# Interface replacements in a nanobody designed against a DUF190 protein

The target was a bacterial DUF190 domain-containing protein.

Target sequence: MKSIDVVMVRVYITEASHLLDKVVNYLTKEVKIRGFSVFRAISGAGDSGKHSSFLLDLSLDLPLTIEFFDSKEKVEMALDYLSTIIKHEHIVFWDAKAND

Starting nanobody, numbered sequentially along the chain: QVKLQQSGGGLVQPGGSLRLSCAASESVSSGYRRGWYRQAPGNQRELVATIIGDSFTRYADSVKGRFTISRDNAKNTVYLQMNNLEPGDTAVYYCNLIEALGFDESVQYWGQGTQVTVSS

All structures and effects on binding came from computed models of the complex, not from measurements.

## CDR contacts from target Glu76 to His88

The first mutant, p.Ile52Val in CDR2, was predicted to help binding to the target. Isoleucine had rested against target Leu79 and Ser83, and valine did the same. Both side chains are branched and nonpolar, and valine, shorter by one carbon, may have fitted the helix surface more easily, although the contacts alone did not explain the gain. This mutant became the parent sequence.

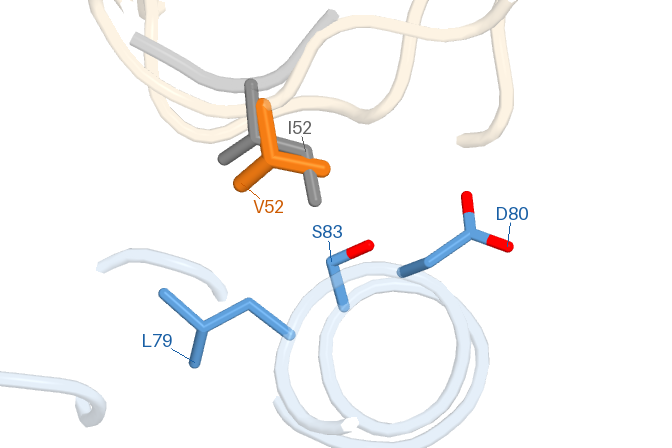
Close-up of p.Ile52Val, with the old side chain in gray, the new one in orange and target Leu79, Asp80 and Ser83 in blue. Each close-up shows one of several predicted models, with close polar atoms joined by dashes; the text follows the consensus of the predictions, so the two can differ.

Per the model, p.Ser29Gln in CDR1, with p.Leu101Trp and p.Ser106Asn in CDR3, probably lowered affinity sharply. In the parent sequence, Ser29 hydrogen-bonded to target His88, while Leu101 and Ser106 only grazed target Lys87 and Thr84, respectively. The mutant could not be placed reliably on the target. All three side chains grew, so crowding was plausible, but no single replacement could be blamed.

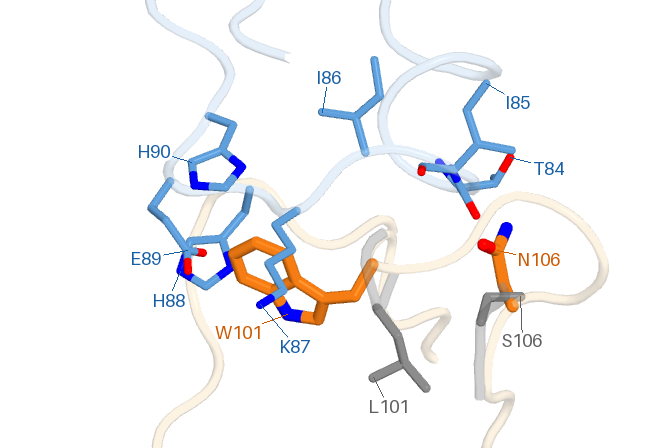
p.Ser106Asn and p.Leu101Trp, overlaid on the parent's pose beside target Thr84 to His90.

Following p.Phe56Thr in CDR2, the complex showed severely impaired predicted binding. The phenylalanine ring had lain against target Val7, Lys72, Val75, Glu76, Leu79 and Phe93, a largely nonpolar patch where helix meets strands. No dependable arrangement emerged with threonine. A small, polar side chain presumably could not cover this patch, which suggested that Phe56 was an anchor.

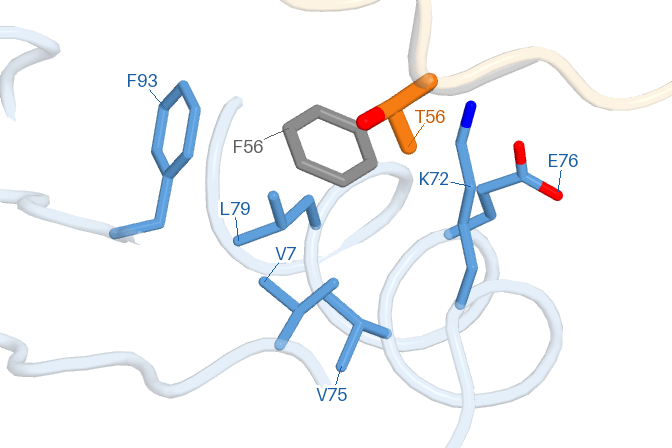
p.Phe56Thr, overlaid on the parent's pose with target Val7, Lys72, Val75, Glu76, Leu79 and Phe93.

The affinity of the mutant combining p.Arg33Ser, p.Arg58Tyr and p.Gly102Ala, spanning all three CDRs, was estimated to be far below that of the parent sequence. Both arginines had formed salt bridges with target Asp80, and Arg33 also hydrogen-bonded to its backbone. Gly102 had only brushed target Ile85 and Lys87. Removing the positive charges around the aspartate was a likely reason that the model found no convincing complex, though the replacements were not separated.

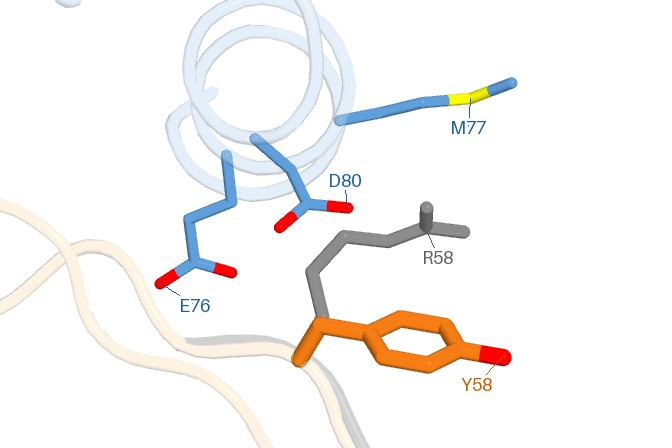
p.Arg58Tyr, overlaid on the parent's pose near target Glu76, Met77 and Asp80.

## CDR1 and CDR3 at the helix end and adjoining loop

Together, p.Tyr32Thr in CDR1 and p.Ala100Glu and p.Phe103Ile in CDR3 were predicted to hurt binding badly. Tyr32 had leaned on target His88, Ala100 had nestled against target Thr84, Ile85 and Ile86, and Phe103 had met target Ala16 and Ser17. The mutant's position on the target was uncertain. Glutamate may have been too large and charged for the alanine's site, but the other changes could also have contributed.

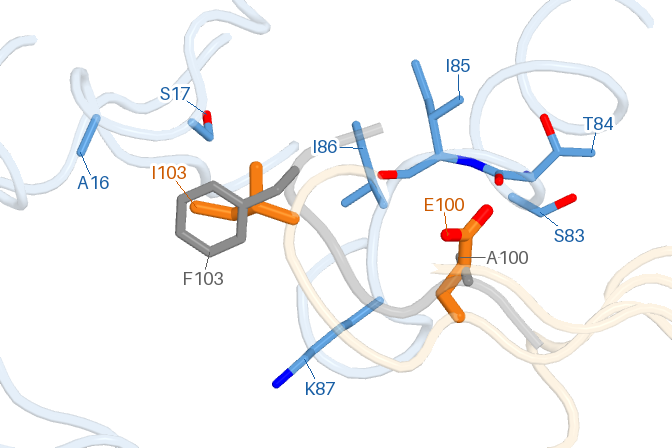
p.Ala100Glu and p.Phe103Ile, overlaid on the parent's pose with target Ala16, Ser17 and Ser83 to Lys87.

According to the model, p.Ser29Ala and p.Gly31Ile in CDR1, with p.Glu99Arg in CDR3, probably caused a large drop in affinity. Alanine lacked the hydroxyl that Ser29 offered target His88. Isoleucine added bulk where Gly31 had skimmed target Ser83 and His88, and arginine reversed the charge of a residue with no consistent target contact. No reliable structure was obtained to distinguish these effects.

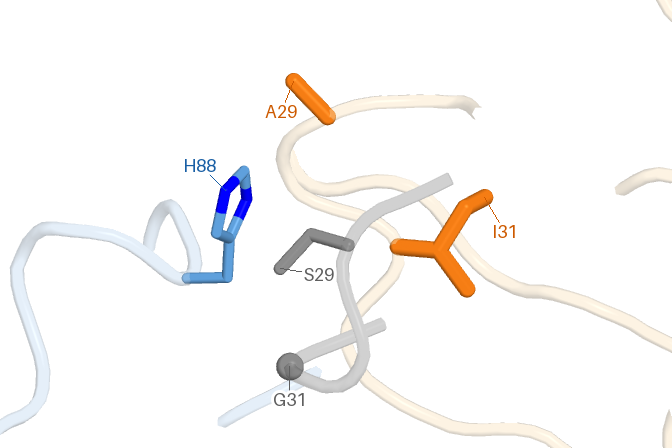
p.Ser29Ala and p.Gly31Ile, overlaid on the parent's pose next to target His88.

After p.Ser29Ala alone, the modelled complex showed essentially unchanged binding. The hydrogen bond to target His88 disappeared, but alanine still touched the histidine. That bond therefore seemed dispensable, and its loss was unlikely to explain the preceding result by itself. The parent sequence kept Ser29.

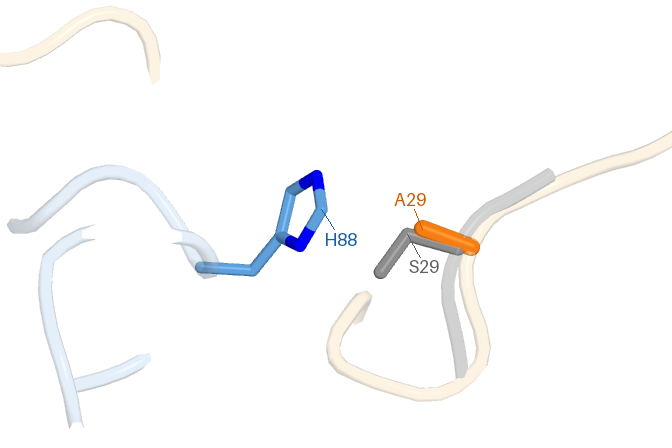
Close-up of p.Ser29Ala and target His88.

For p.Gly31Ile with the CDR3 replacement p.Ile98Val, estimated affinity was much lower than for the parent sequence. Ile98 had contacted target Thr84, and the mutant had no well-defined binding position. Valine was a conservative change, whereas p.Gly31Ile had now appeared in two poorly scoring mutants. By inference, CDR1 needed the small size or backbone freedom of glycine, although isoleucine was never tested alone.

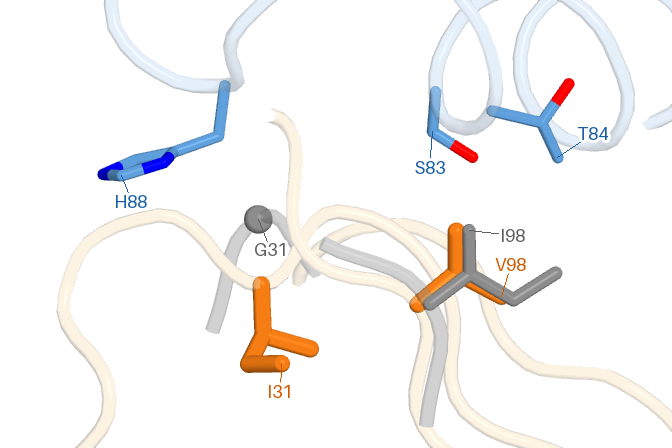
p.Gly31Ile and p.Ile98Val, overlaid on the parent's pose with target Ser83, Thr84 and His88.

## Backbone and side-chain contacts across the CDRs

The CDR2 replacement p.Thr57Lys was not predicted to change binding appreciably. Thr57 hydrogen-bonded to target Glu76 through its own backbone, and lysine preserved that bond without forming a salt bridge. The side chain evidently mattered little here, and threonine was retained.

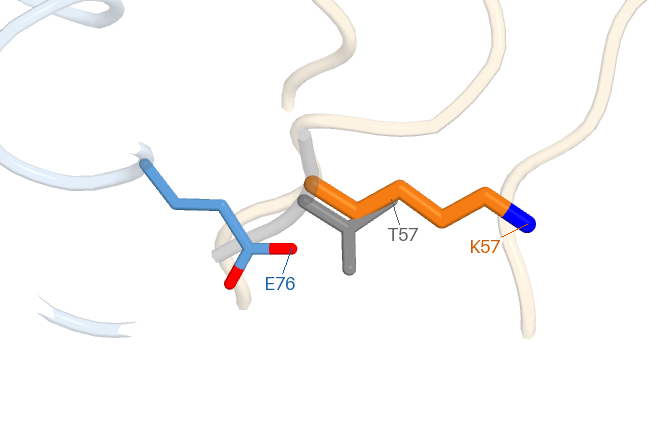
Close-up of p.Thr57Lys and target Glu76.

Per the model, p.Ala100Lys in CDR3 probably reduced affinity greatly. The methyl group of alanine had fitted against target Thr84, Ile85 and Ile86, whereas the lysine mutant could not be positioned with any certainty. This replacement isolated position 100. Taken with the earlier glutamate mutant, it suggested a snug site unsuited to long side chains of either charge.

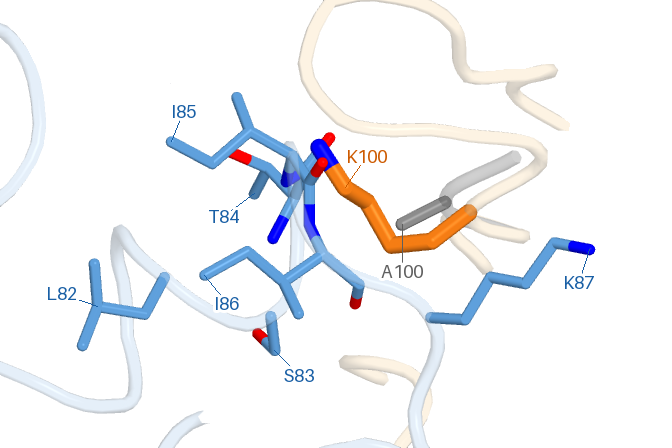
p.Ala100Lys, overlaid on the parent's pose beside target Leu82 to Lys87.

Following p.Gly31Asp, p.Phe56Arg and p.Asp104Glu, one in each CDR, computed binding was heavily impaired. These replacements gave up the CDR1 glycine, put a charge where the ring had covered the nonpolar patch, and lengthened the acid that touched target Leu19 and formed a salt bridge with target Lys22. No trustworthy complex resulted. Given the threonine mutant at position 56, loss of the ring may have been sufficient, but individual effects were unresolved.

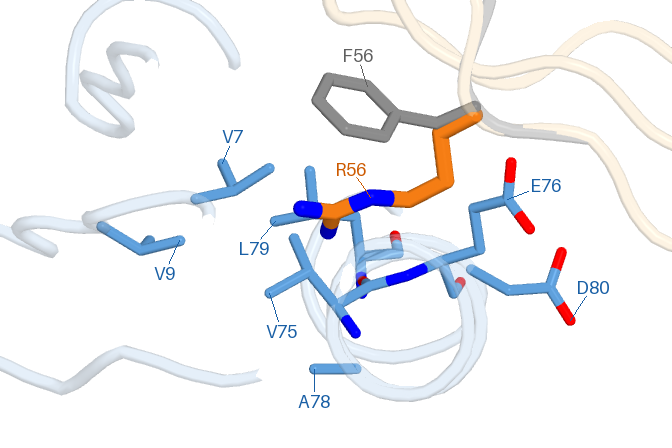
p.Phe56Arg, overlaid on the parent's pose among target residues including Val7, Val75, Glu76 and Leu79.

The affinity of the CDR1 mutant p.Gly31Thr was estimated to be lower than that of the parent sequence. Glycine had made only glancing contact, whereas threonine hydrogen-bonded to the backbone of target His88 and touched both that residue and target Phe93. Binder Tyr32 also gained a hydrogen bond to His88, while binder Ser29 lost its own. The added contacts did not account for the decline. A side chain here may have strained or shifted the loop, consistent with the isoleucine and aspartate mutants.

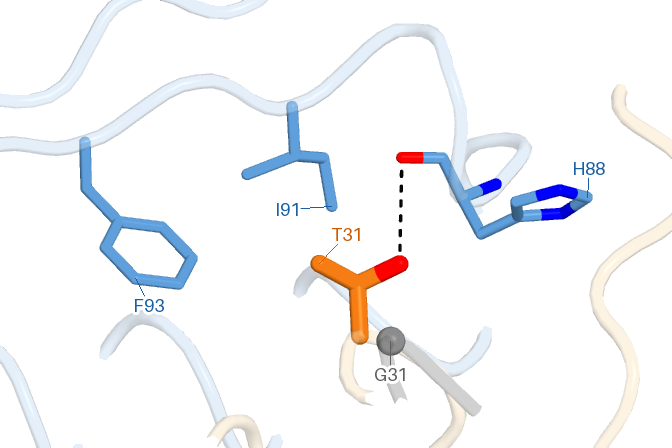
Close-up of p.Gly31Thr with target His88, Ile91 and Phe93.

## Around target Asp80, Thr84 and Ile85

The combination of p.Tyr32Met in CDR1 with p.Ile98Val and p.Ser106Asn in CDR3 was predicted to help binding. Methionine maintained contact with target His88, and valine with target Thr84. Where Ser106 had scarcely reached Thr84, the longer asparagine hydrogen-bonded to its backbone. That bond was a plausible contributor, although credit could not be assigned to one replacement. Val98 and Asn106 were evidently tolerated in this setting, pointing to their partners as the likelier problems in earlier mutants. All three replacements entered the parent sequence.

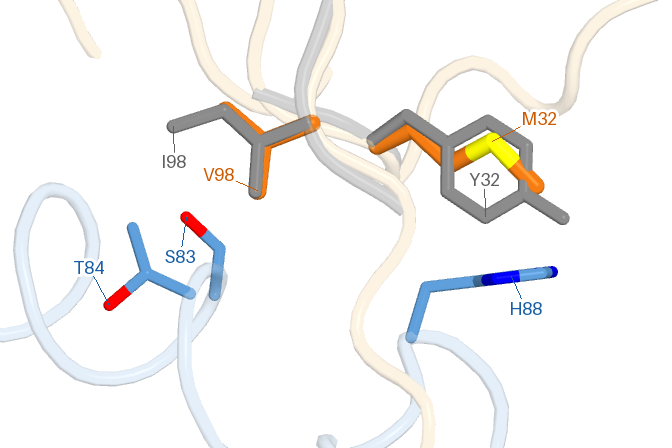
Close-up of p.Ile98Val and p.Tyr32Met with target Ser83, Thr84 and His88.

In the model, p.Val52Ile, p.Leu101Glu and p.Asn106Ser together probably lowered affinity. The restored CDR2 isoleucine touched target Leu79 but no longer Ser83, and the restored CDR3 serine lost the hydrogen bond to the target Thr84 backbone. Glutamate, like leucine, only brushed target Lys87, gaining no salt bridge despite its opposite charge. The result agreed with a preference for Val52 and Asn106 without isolating either.

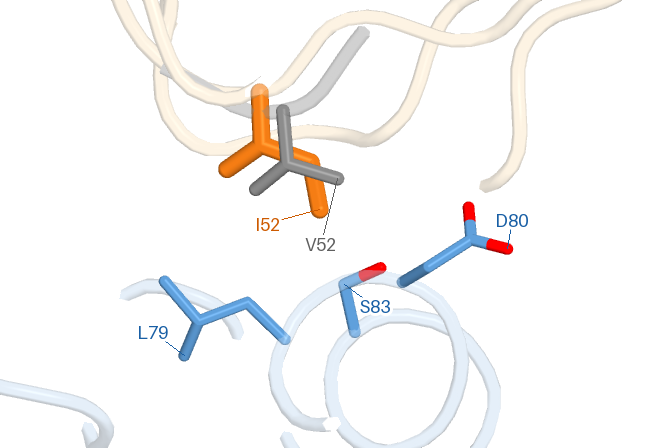
Close-up of p.Val52Ile with target Leu79, Asp80 and Ser83.

Following p.Thr50His in CDR2 and p.Phe103Asp in CDR3, the complex showed improved predicted binding. Histidine kept the hydrogen bond that threonine had made to target Asp80 and also lay against that residue. Aspartate gave up the phenylalanine's contact with target Ser17 and only skimmed Ser17, Leu19 and Ile85. Meanwhile, binder Asp104 gained a backbone-to-backbone hydrogen bond with target Ile85, suggesting that CDR3 had settled differently. Either replacement could have driven the gain, and both were carried forward.

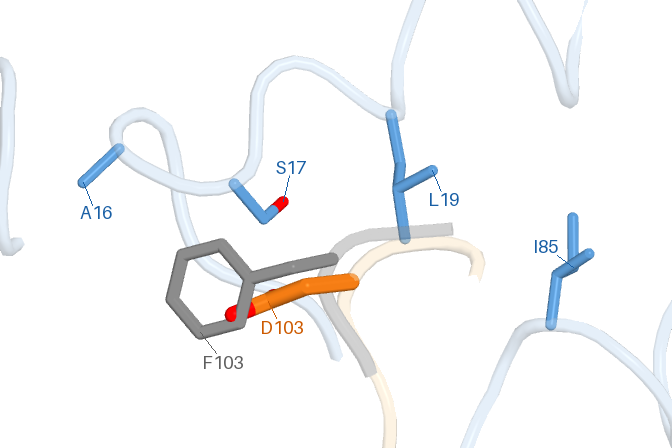
Close-up of p.Phe103Asp with target Ala16, Ser17, Leu19 and Ile85.

With p.Arg58Tyr in CDR2 and p.Ala100Pro and p.Gly102Arg in CDR3, affinity was estimated to be far below that of the updated parent sequence. Arg58 had lain along target Glu76, Met77 and Asp80, Ala100 against target Thr84 to Ile86, and Gly102 lightly against target Ile85 and Lys87. The model could not settle on a complex. Proline and arginine may have distorted or crowded CDR3, but loss of Arg58 was another possible cause.

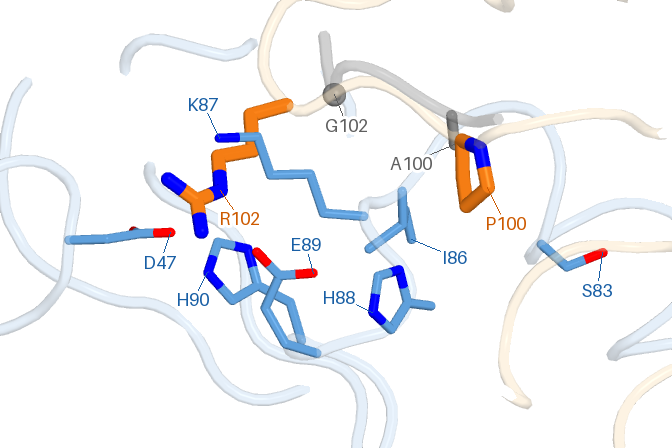
p.Ala100Pro and p.Gly102Arg, overlaid on the parent's pose near target residues including Ser83, Ile86, Lys87 and His88.

## The interface as a whole

The best design carried p.Tyr32Met, p.Thr50His, p.Ile52Val, p.Ile98Val, p.Phe103Asp and p.Ser106Asn. It was predicted to bind far better than the starting nanobody, with a confidently modelled interface.

Final sequence: QVKLQQSGGGLVQPGGSLRLSCAASESVSSGMRRGWYRQAPGNQRELVAHIVGDSFTRYADSVKGRFTISRDNAKNTVYLQMNNLEPGDTAVYYCNLVEALGDDENVQYWGQGTQVTVSS

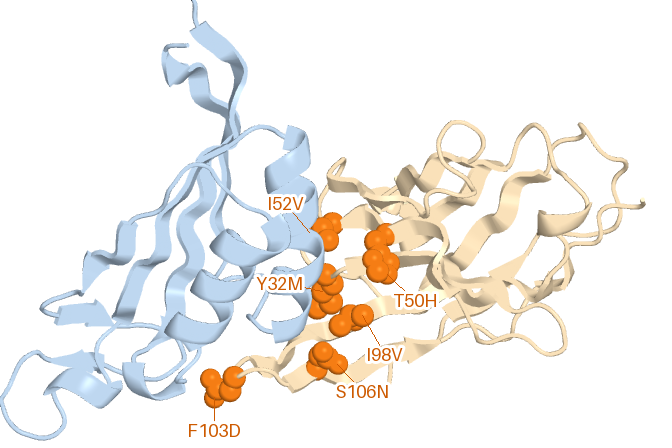
The whole final complex, with the target in pale blue, the binder in pale orange and side chains that differ from the start as orange spheres.

The predictions favored a large nonpolar ring at binder position 56, covering the patch around target Val7, Leu79 and Phe93, with a compact valine at 52 against target Leu79 and Ser83. Target Asp80 was best served by positive and hydrogen-bonding partners: binder Arg33 supplied a salt bridge, His50 a hydrogen bond, and Arg58 further contact along the helix. Binder Ser55 also hydrogen-bonded to target Lys72.

At the helix end, the favored design placed a small alanine at binder position 100, valine at 98 and an asparagine at 106 that reached the target Thr84 backbone. Binder Asp104 paired with target Lys22 and the Ile85 backbone, while binder Ser29 and Met32 met target His88. The Ser29 hydroxyl and the side chain at binder position 57 appeared to matter little.

The predictions argued against small polar or charged residues at binder position 56, long charged residues at 100, and giving up glycine at 31, even for extra contacts. Replacing binder Arg33, Arg58 or Gly102 also appeared risky, although that evidence came only from combined mutants.